How does a binder grip a surface where greasy and charged side chains sit side by side? On this hemerythrin-like iron-binding protein from Fusibacter, the helices at the site present leucine, isoleucine and methionine among lysines and glutamates. Covering hydrocarbon is generally favorable, but taking water away from a charge has a price.

The target sequence is: MIWDESLAVGNEIIDHQHQQLFSIATQLETLFEAYSETDDNYDEIIRILIKLHLYTMKHFEAEEKILEAVDFPGLAMHKKEHQRFILFLERIKVEAIETDRYQTLLDLLAYVVNWIMSHVKGTDSAYVPYLPCEVKL

The starting binder, a nanobody, is: EVQLVESGGGLVQPGGSLRLSCAASGFTFDDSYSSWVRQAPGKGLEWVSYIIDDLGLTNYADSVKGRFTISRDNSKNTLYLQMNSLRAEDTASYYCARIDDDEDLTEVWGQGTLVTVSS

A model of the two together, with the target as the first chain:
Amino acid sequence: MIWDESLAVGNEIIDHQHQQLFSIATQLETLFEAYSETDDNYDEIIRILIKLHLYTMKHFEAEEKILEAVDFPGLAMHKKEHQRFILFLERIKVEAIETDRYQTLLDLLAYVVNWIMSHVKGTDSAYVPYLPCEVKL
Amino acid sequence: EVQLVESGGGLVQPGGSLRLSCAASGFTFDDSYSSWVRQAPGKGLEWVSYIIDDLGLTNYADSVKGRFTISRDNSKNTLYLQMNSLRAEDTASYYCARIDDDEDLTEVWGQGTLVTVSS
């Protein structure tokens, strides 16, 4: 995944966290590109999933606090989109990674990449007009 | 050097309780992501719980929700996992992990502490 400045929403905290999500997705892409049925990369996959889960929770909480502070009218629906992603991460079975690793990794990568792009480019753009401009005084 | 050291594991009967500790050295917990992860014998890693202290968030895997409590004591630089109503399926090595919000999203793991739940 490649970060593009056109994806920025104009908040330093949110934009930094979006770039970190892209970094985690790139680490996942790298594992997929290096996939070998004979190489045991199980621990690396689990570490990336833990990293993704923890960082996503931080990002969603920070974003939701910012949206609440500006009275964004779409906040409730925005929270539901966040909850669906967390539920997806929580449903990933450790046993599926052990027994069907390639398909589990492929499904995870596809979901994560699509979700991040759809959320950052589409869903998050809706709140940009409600954010205060960062102004140097 | 940055290190995490878990302690408090042992043998306990079903329905019993244990409190795990994770002592940090070389850094502080108060600006990081901290997690408990476990590995049952012959199984893969399973995340258990996490805490994001600067956001006041805790969360738990469904398998432990309502029975385990994650907490942190910044004065002792120690992460805790209080485990109640233990079951045989909770038998595992328990690891604490920290993830920094740095350029590389650096992660540090402890060596683990074994919890055995058996009658």
């Amino acid at each position: 995944m490649i970060w593009d400045e056109s994806l920025a929403v104009g908040n330093e905290i949110i934009d930094h966290q979006h770039q970190q999500l892209f970094s985690i997705a790139t680490q996942l892409e790298t594992l997929f590109e290096a996939y070998s049925e004979t190489d045991d990369n199980y621990d690396e996959i689990i570490r990336i999933l833990i990293k993704l889960h923890l960082y996503t929770m931080k990002h969603f909480e920070a974003e939701e606090k910012i949206l609440e502070a500006v009275d964004f009218p779409g906040l409730a629906m925005h929270k539901k989109e966040h909850q669906r992603f967390i539920l997806f991460l929580e449903r990933i079975k450790v046993e599926a990674i052990e027994t069907d690793r390639y398909q589990t990794l492929l499904d995870l990568l596809a979901y994560v990449v699509n979700w991040i792009m759809s959320h950052v480019k589409g869903t998050d753009s809706a709140y940009v007009p409600y954010l205060p401009c960062e102004v140097k005084l | 050097e940055v290190q995490l050291v878990e302690s408090g594991g042992g043998l306990v009967q079903p329905g019993g309780s244990l409190r795990l500790s994770c002592a940090a050295s070389g850094f502080t917990f108060d600006d990081s992501y901290s997690s408990w992860v476990r590995q049952a014998p012959g199984k893969g890693l399973e995340w258990v719980s996490y805490i994001i202290d600067d956001l006041g968030l805790t969360n738990y895997a469904d398998s432990v929700k309502g029975r385990f409590t994650i907490s942190r004591d910044n004065s002792k630089n120690t992460l805790y996992l209080q485990m109640n109503s233990l079951r045989a399926e909770d038998t595992a090595s328990y690891y604490c992990a920290r993830i920094d919000d740095d350029e590389d999203l650096t992660e540090v793991w402890g060596q683990g502490t074994l919890v055995t739940v058996s009658s």

All structures and outcomes here are computed predictions, not experimental measurements. Residues are numbered sequentially along each chain, without an antibody scheme.

## Positions 33 and 107

In the binder's CDR1, Tyr33 rests against target Leu54, Tyr55 and Lys58, while Glu107 in CDR3 forms a salt bridge with target Lys51. What happens if both shrink, in Y33S/E107D?

The variant ranks higher and becomes the current lead. Ser33 still touches Leu54, and Asp107 both pairs with and lies against Lys51. Binder Asp101 loses hydrogen bonds, but binder Asp53 gains a salt bridge to target Lys58, perhaps because removing the ring makes room.

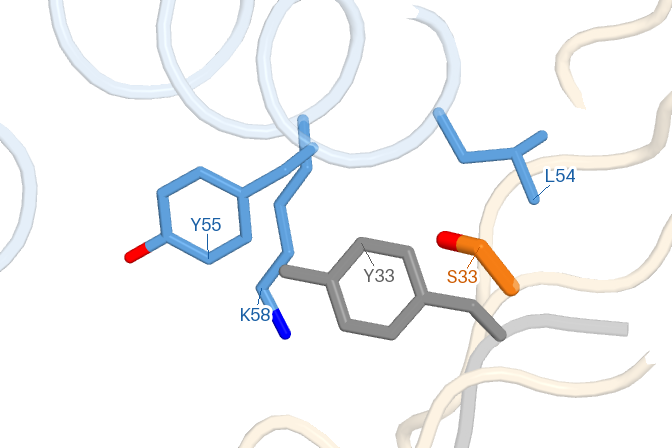
Y33S, with the old side chain in gray, the new one in orange, and target Leu54, Tyr55 and Lys58 in blue. Dashes in these pictures mark polar contacts in a single prediction; the text follows the consensus of the predictions, so the two can differ.

## Positions 59 and 99

Binder Asn59, in CDR2, hydrogen-bonds to target Glu90, and Ile99, in CDR3, contacts target Lys51 and Leu54. How does N59R/I99F fare?

The modelled interface improves greatly, and both changes carry forward. Arg59 lies against target Met57, while Phe99 keeps the isoleucine's partners and adds target Tyr55, which also gains a hydrogen bond to the backbone of binder Asp100. Broader apolar coverage may explain the gain, though neither change can claim it alone.

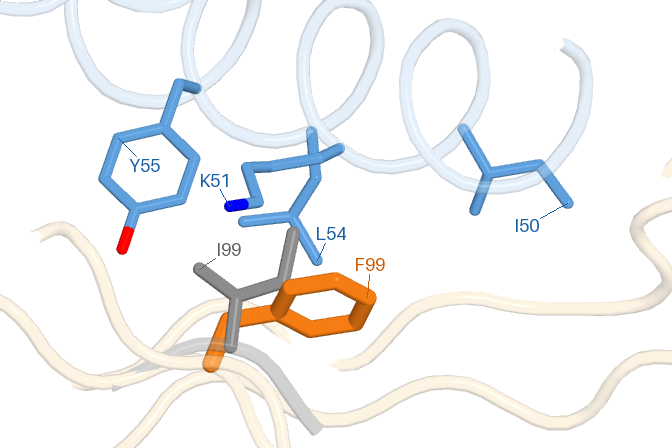
I99F beside target Ile50, Lys51, Leu54 and Tyr55.

## Positions 33 and 55

Binder Ser33 touches target Leu54, and binder Leu55 leans on target Lys58 and Glu61. What does S33Y/L55N do?

It ranks lower than the current lead. Tyr33 reaches Lys58, but Asn55 has no lasting contact. Binder Asp53 loses its bridge to Lys58 and sits near Glu61, apparently trading attraction for repulsion.

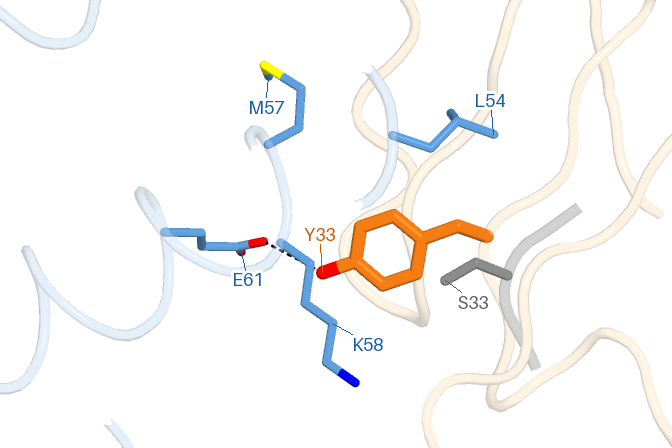
S33Y with target Leu54, Met57, Lys58 and Glu61.

## Leucine at 33

Binder Ser33 is a polar residue against an apolar one, target Leu54. What should we expect from S33L?

The change is predicted to destabilize the complex. Leu33 touches target Leu54, Tyr55 and Lys58, yet binder Phe99 and Asp100 both lose hold of Tyr55. Bulk here seems to win contacts at its neighbors' expense.

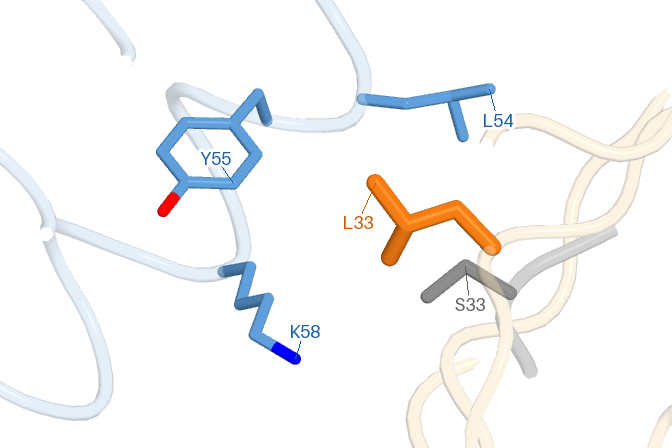
S33L next to target Leu54, Tyr55 and Lys58.

## Positions 35 and 107

Binder Ser35 only grazes target Ile50, whereas binder Asp107 pairs with target Lys51. Where does S35D/D107G land?

It ranks far lower, and no reliable bound arrangement emerges, so there are no new contacts to read. Placing a charge beside Ile50 and deleting a salt bridge could each be costly.

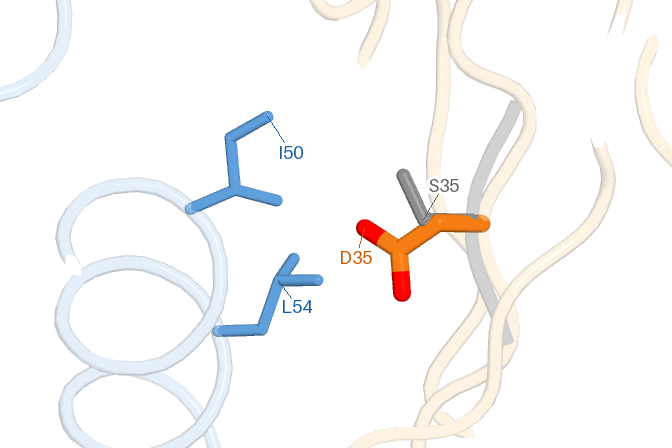
S35D near target Ile50 and Leu54.

## Leucine at 107

Binder Asp107 meets target Lys51 through both packing and charge. What if D107L offers hydrocarbon alone?

The modelled interaction gets much weaker. Leu107 nestles against target Ile50 and Lys51, but the salt bridge is gone, and binder Trp47 loses its contact with Ile50. The added packing apparently cannot replace the charge pair.

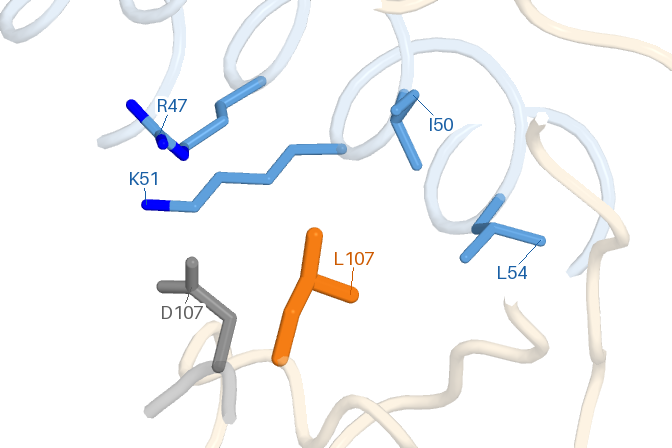
D107L among target Arg47, Ile50, Lys51 and Leu54.

## Positions 99 and 100

Binder Phe99 covers target Lys51, Leu54 and Tyr55, and the backbone of binder Asp100 bonds to that tyrosine. How does F99H/D100G compare?

This variant is a poorer predicted binder. Gly100 preserves the backbone bond, but His99 retains only Leu54, and binder Leu105 leaves target Gln20 and Ile24. A more polar ring, a looser loop or both may be responsible.

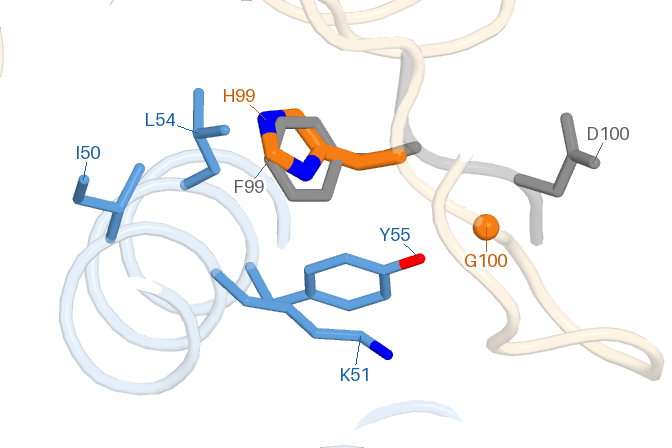
F99H/D100G with target Ile50, Lys51, Leu54 and Tyr55.

## Aspartate at 52

Ile52, in the binder's CDR2, lies across target Met57 and Lys58. What follows when I52D puts an acid there?

The modelled interface deteriorates. Asp52 hardly reaches Lys58, and the binder shifts, gaining a salt bridge from its Arg59 to target Glu61 while its Ser33 leaves target Leu54. A carboxylate probably suits neither methionine nor the hydrocarbon stem of lysine.

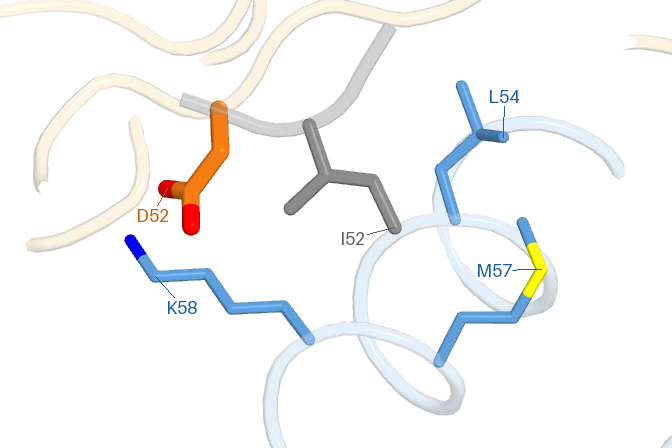
I52D beside target Leu54, Met57 and Lys58.

## Threonine at 52

Threonine is branched like isoleucine, but smaller and more polar. How does I52T do in that same spot against target Met57 and Lys58?

It ranks below the current lead. Thr52 makes no persistent contact, which suggests that this position needs apolar reach as well as neutrality.

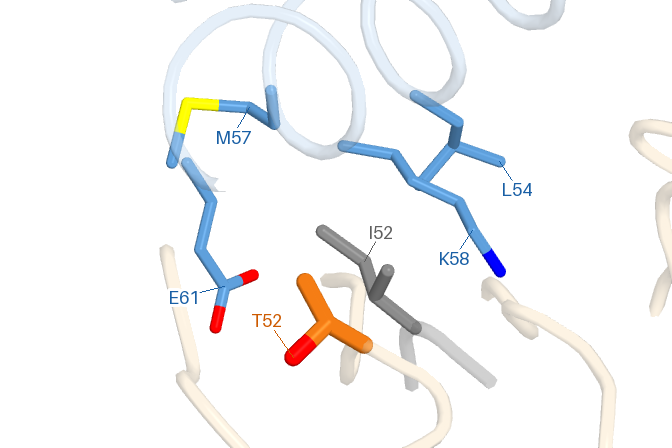
I52T with target Leu54, Met57, Lys58 and Glu61.

## Phenylalanine at 50

Binder Tyr50, in CDR2, sits among target Ile50, His53, Leu54 and Met57, hydrogen-bonding to His53 and the backbone of Ile50. What is the effect of removing its hydroxyl with Y50F?

The change is predicted to stabilize the complex and joins the current lead. Phe50 keeps the packing without the hydrogen bonds, and binder Ile52 now touches Leu54. Those bonds may not have repaid the cost of stripping water from the hydroxyl.

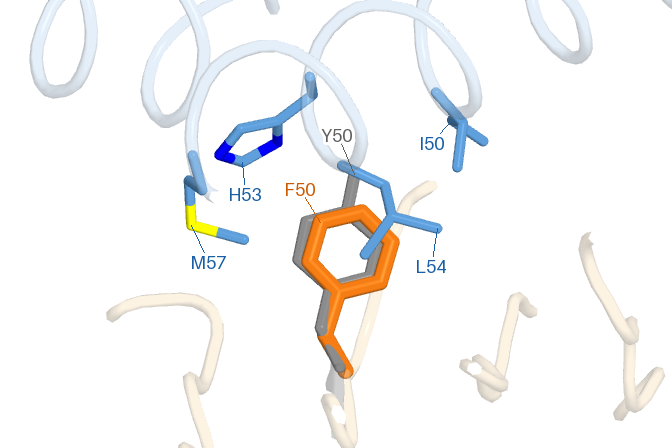
Y50F among target Ile50, His53, Leu54 and Met57.

## Positions 50 and 55

Binder Phe50 occupies that same patch, while binder Leu55 now just brushes target Lys65. What comes of F50Y/L55F?

The modelled interaction gets weaker. Tyr50 recovers its hydrogen bonds and Phe55 meets target Ala62 and Lys65, but binder Ile52 loses target Leu54. This fits a preference for phenylalanine at 50, although the effect of Phe55 cannot be separated.

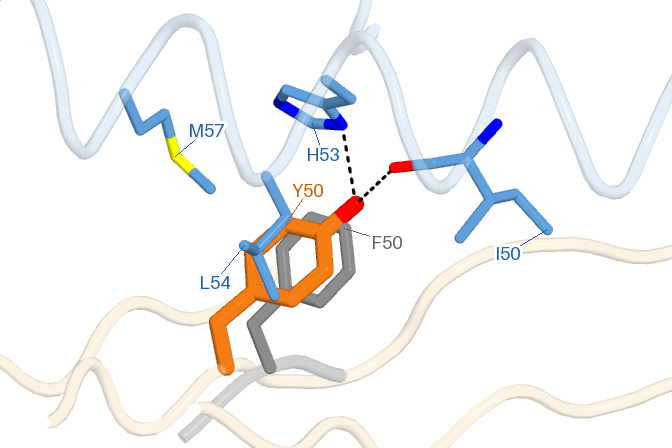
F50Y facing target Ile50, His53, Leu54 and Met57.

## Phenylalanine at 34

Binder Ser34, in CDR1, has no regular partner on the target. What does S34F bring?

It gives a better predicted binder, which becomes the current lead. Phe34 has no regular partner either. Elsewhere, the binder's framework Asp62 gains a backbone hydrogen bond to target Glu90 and contact with target Arg91, and the binder's own Lys65 bridges to Glu90. The effect is presumably indirect, and the contacts do not reveal how it arises.

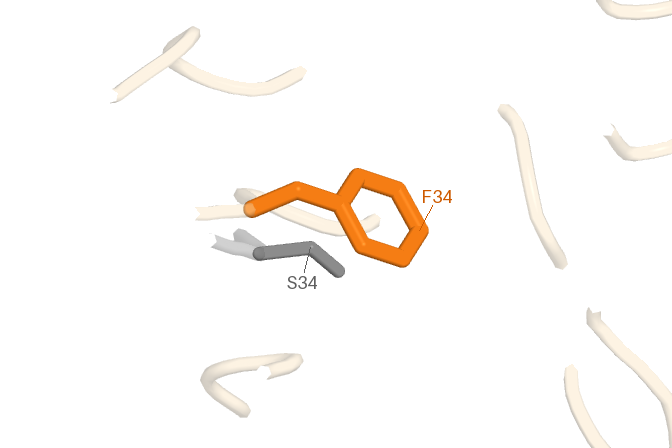
S34F, with no target residue close enough to draw.

## Histidine at 33, leucine at 107

Binder Ser33 still touches target Leu54, and binder Asp107 still pairs with target Lys51. How does S33H/D107L rank?

It ranks lower. His33 keeps Leu54 and hydrogen-bonds to target Lys58, which swaps binder Asp53 for Asp54 as a partner. Leu107 merely skims target Arg47. The lost bridge to Lys51 and the bulk at 33 are both plausible causes.

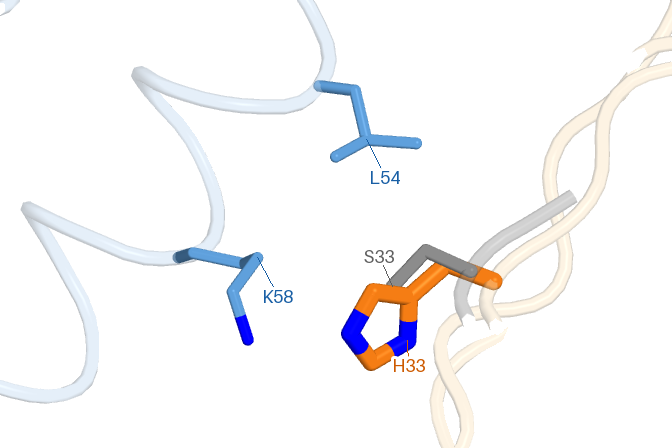
S33H beside target Leu54 and Lys58.

## Positions 52 and 100

Binder Ile52 rests on target Met57 and Lys58, and binder Asp100 holds target Tyr55 through its backbone. What about the longer side chains of I52R/D100E?

Together they are predicted to destabilize the complex. Arg52 keeps Lys58 and bridges to target Glu61 but gives up Met57, while Glu100 loses the bond to Tyr55. The new charge pair seems insufficient to cover these losses.

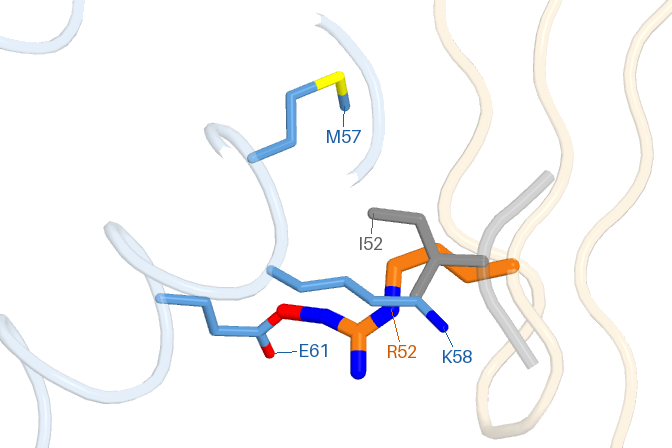
I52R with target Met57, Lys58 and Glu61.

## Asparagine at 104

Binder Asp104, in CDR3, makes no sustained contact with the target. Does neutralizing it with D104N matter?

The ranking is essentially unchanged, and the current lead stays. Asn104 is equally unengaged, so this charge probably contributes little.

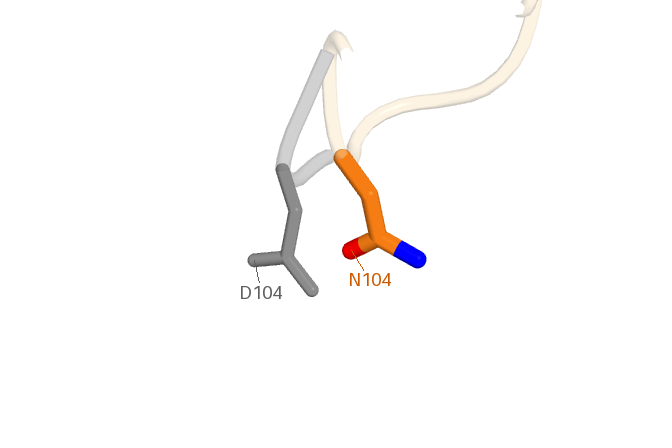
D104N, with no target residue near enough to show.

## Isoleucine at 99

Binder Phe99 spans target Lys51, Leu54 and Tyr55. What happens when F99I restores the starting residue?

The variant ranks about level, and Phe99 is retained. Ile99 keeps Lys51 and Leu54, though it and binder Asp100 lose Tyr55. The ring thus looks dispensable here. That hints that Arg59 mattered in the earlier paired gain, but the surrounding design has since changed.

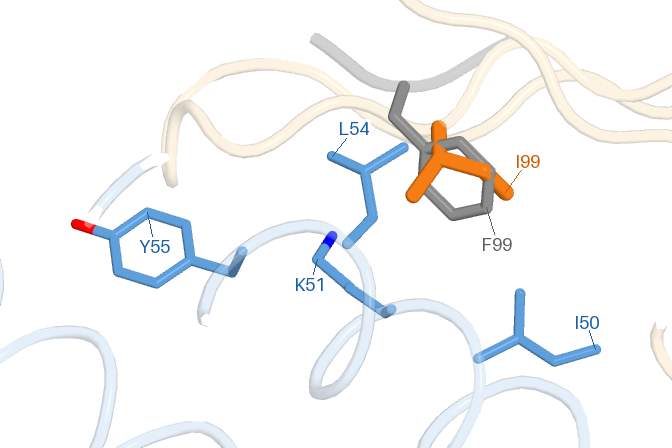
F99I near target Ile50, Lys51, Leu54 and Tyr55.

## Position 107 in a new setting

With Phe34 and Phe50 in the binder, its Asp107 remains paired with target Lys51. How does D107L alone behave now?

The modelled interface deteriorates, though less sharply than before, and Asp107 stays. Leu107 only brushes target Arg47, Ile50 and Lys51. A new bridge from binder Asp62 to target Arg91 apparently fails to offset losing the one to Lys51 and the bond from binder Asp100 to target Tyr55.

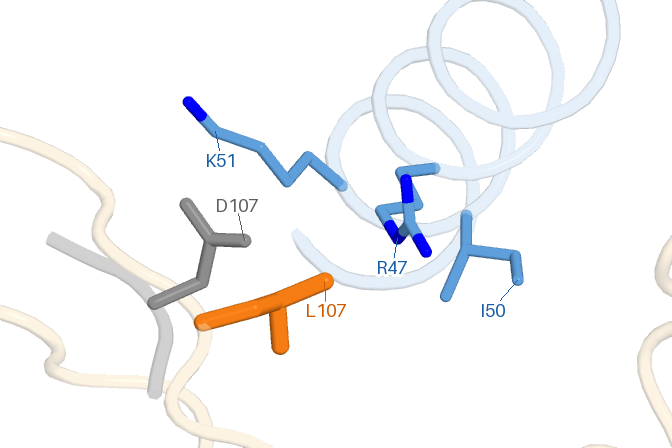
D107L beside target Arg47, Ile50 and Lys51.

## What the target asks for

The best design overall carries Y33S/S34F/Y50F/N59R/I99F/E107D and ranks far higher than the start, with a confidently predicted interface.

Its sequence is: EVQLVESGGGLVQPGGSLRLSCAASGFTFDDSSFSWVRQAPGKGLEWVSFIIDDLGLTRYADSVKGRFTISRDNSKNTLYLQMNSLRAEDTASYYCARFDDDEDLTDVWGQGTLVTVSS

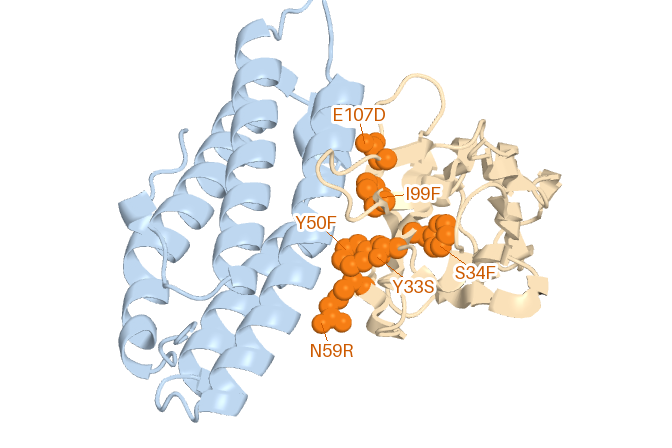
The whole final complex, with the target in pale blue, the binder in pale orange, and side chains that differ from the start as orange spheres.

The predictions favor apolar cover over target Ile50, Leu54 and Met57, supplied by the binder's Phe50, Ile52 and either phenylalanine or isoleucine at 99. Its framework residues Val37, Leu45 and Trp47 extend the contact, though they are never varied.

Around that core, the favored design pairs charges: binder Asp107 with target Lys51, binder Asp53 and Asp101 with target Lys58, and binder Arg59 and Lys65 with target Glu90. The acid at 107 has the most direct support. In CDR1, the predictions prefer a small serine at 33 and phenylalanine at 34, the latter seemingly acting from a distance.

They argue against bulk at binder position 33, polar or charged residues at 52, a hydroxyl on the ring at 50 and loss of the acid at 107. On this surface, a new contact has to be weighed against the contacts and the water it displaces.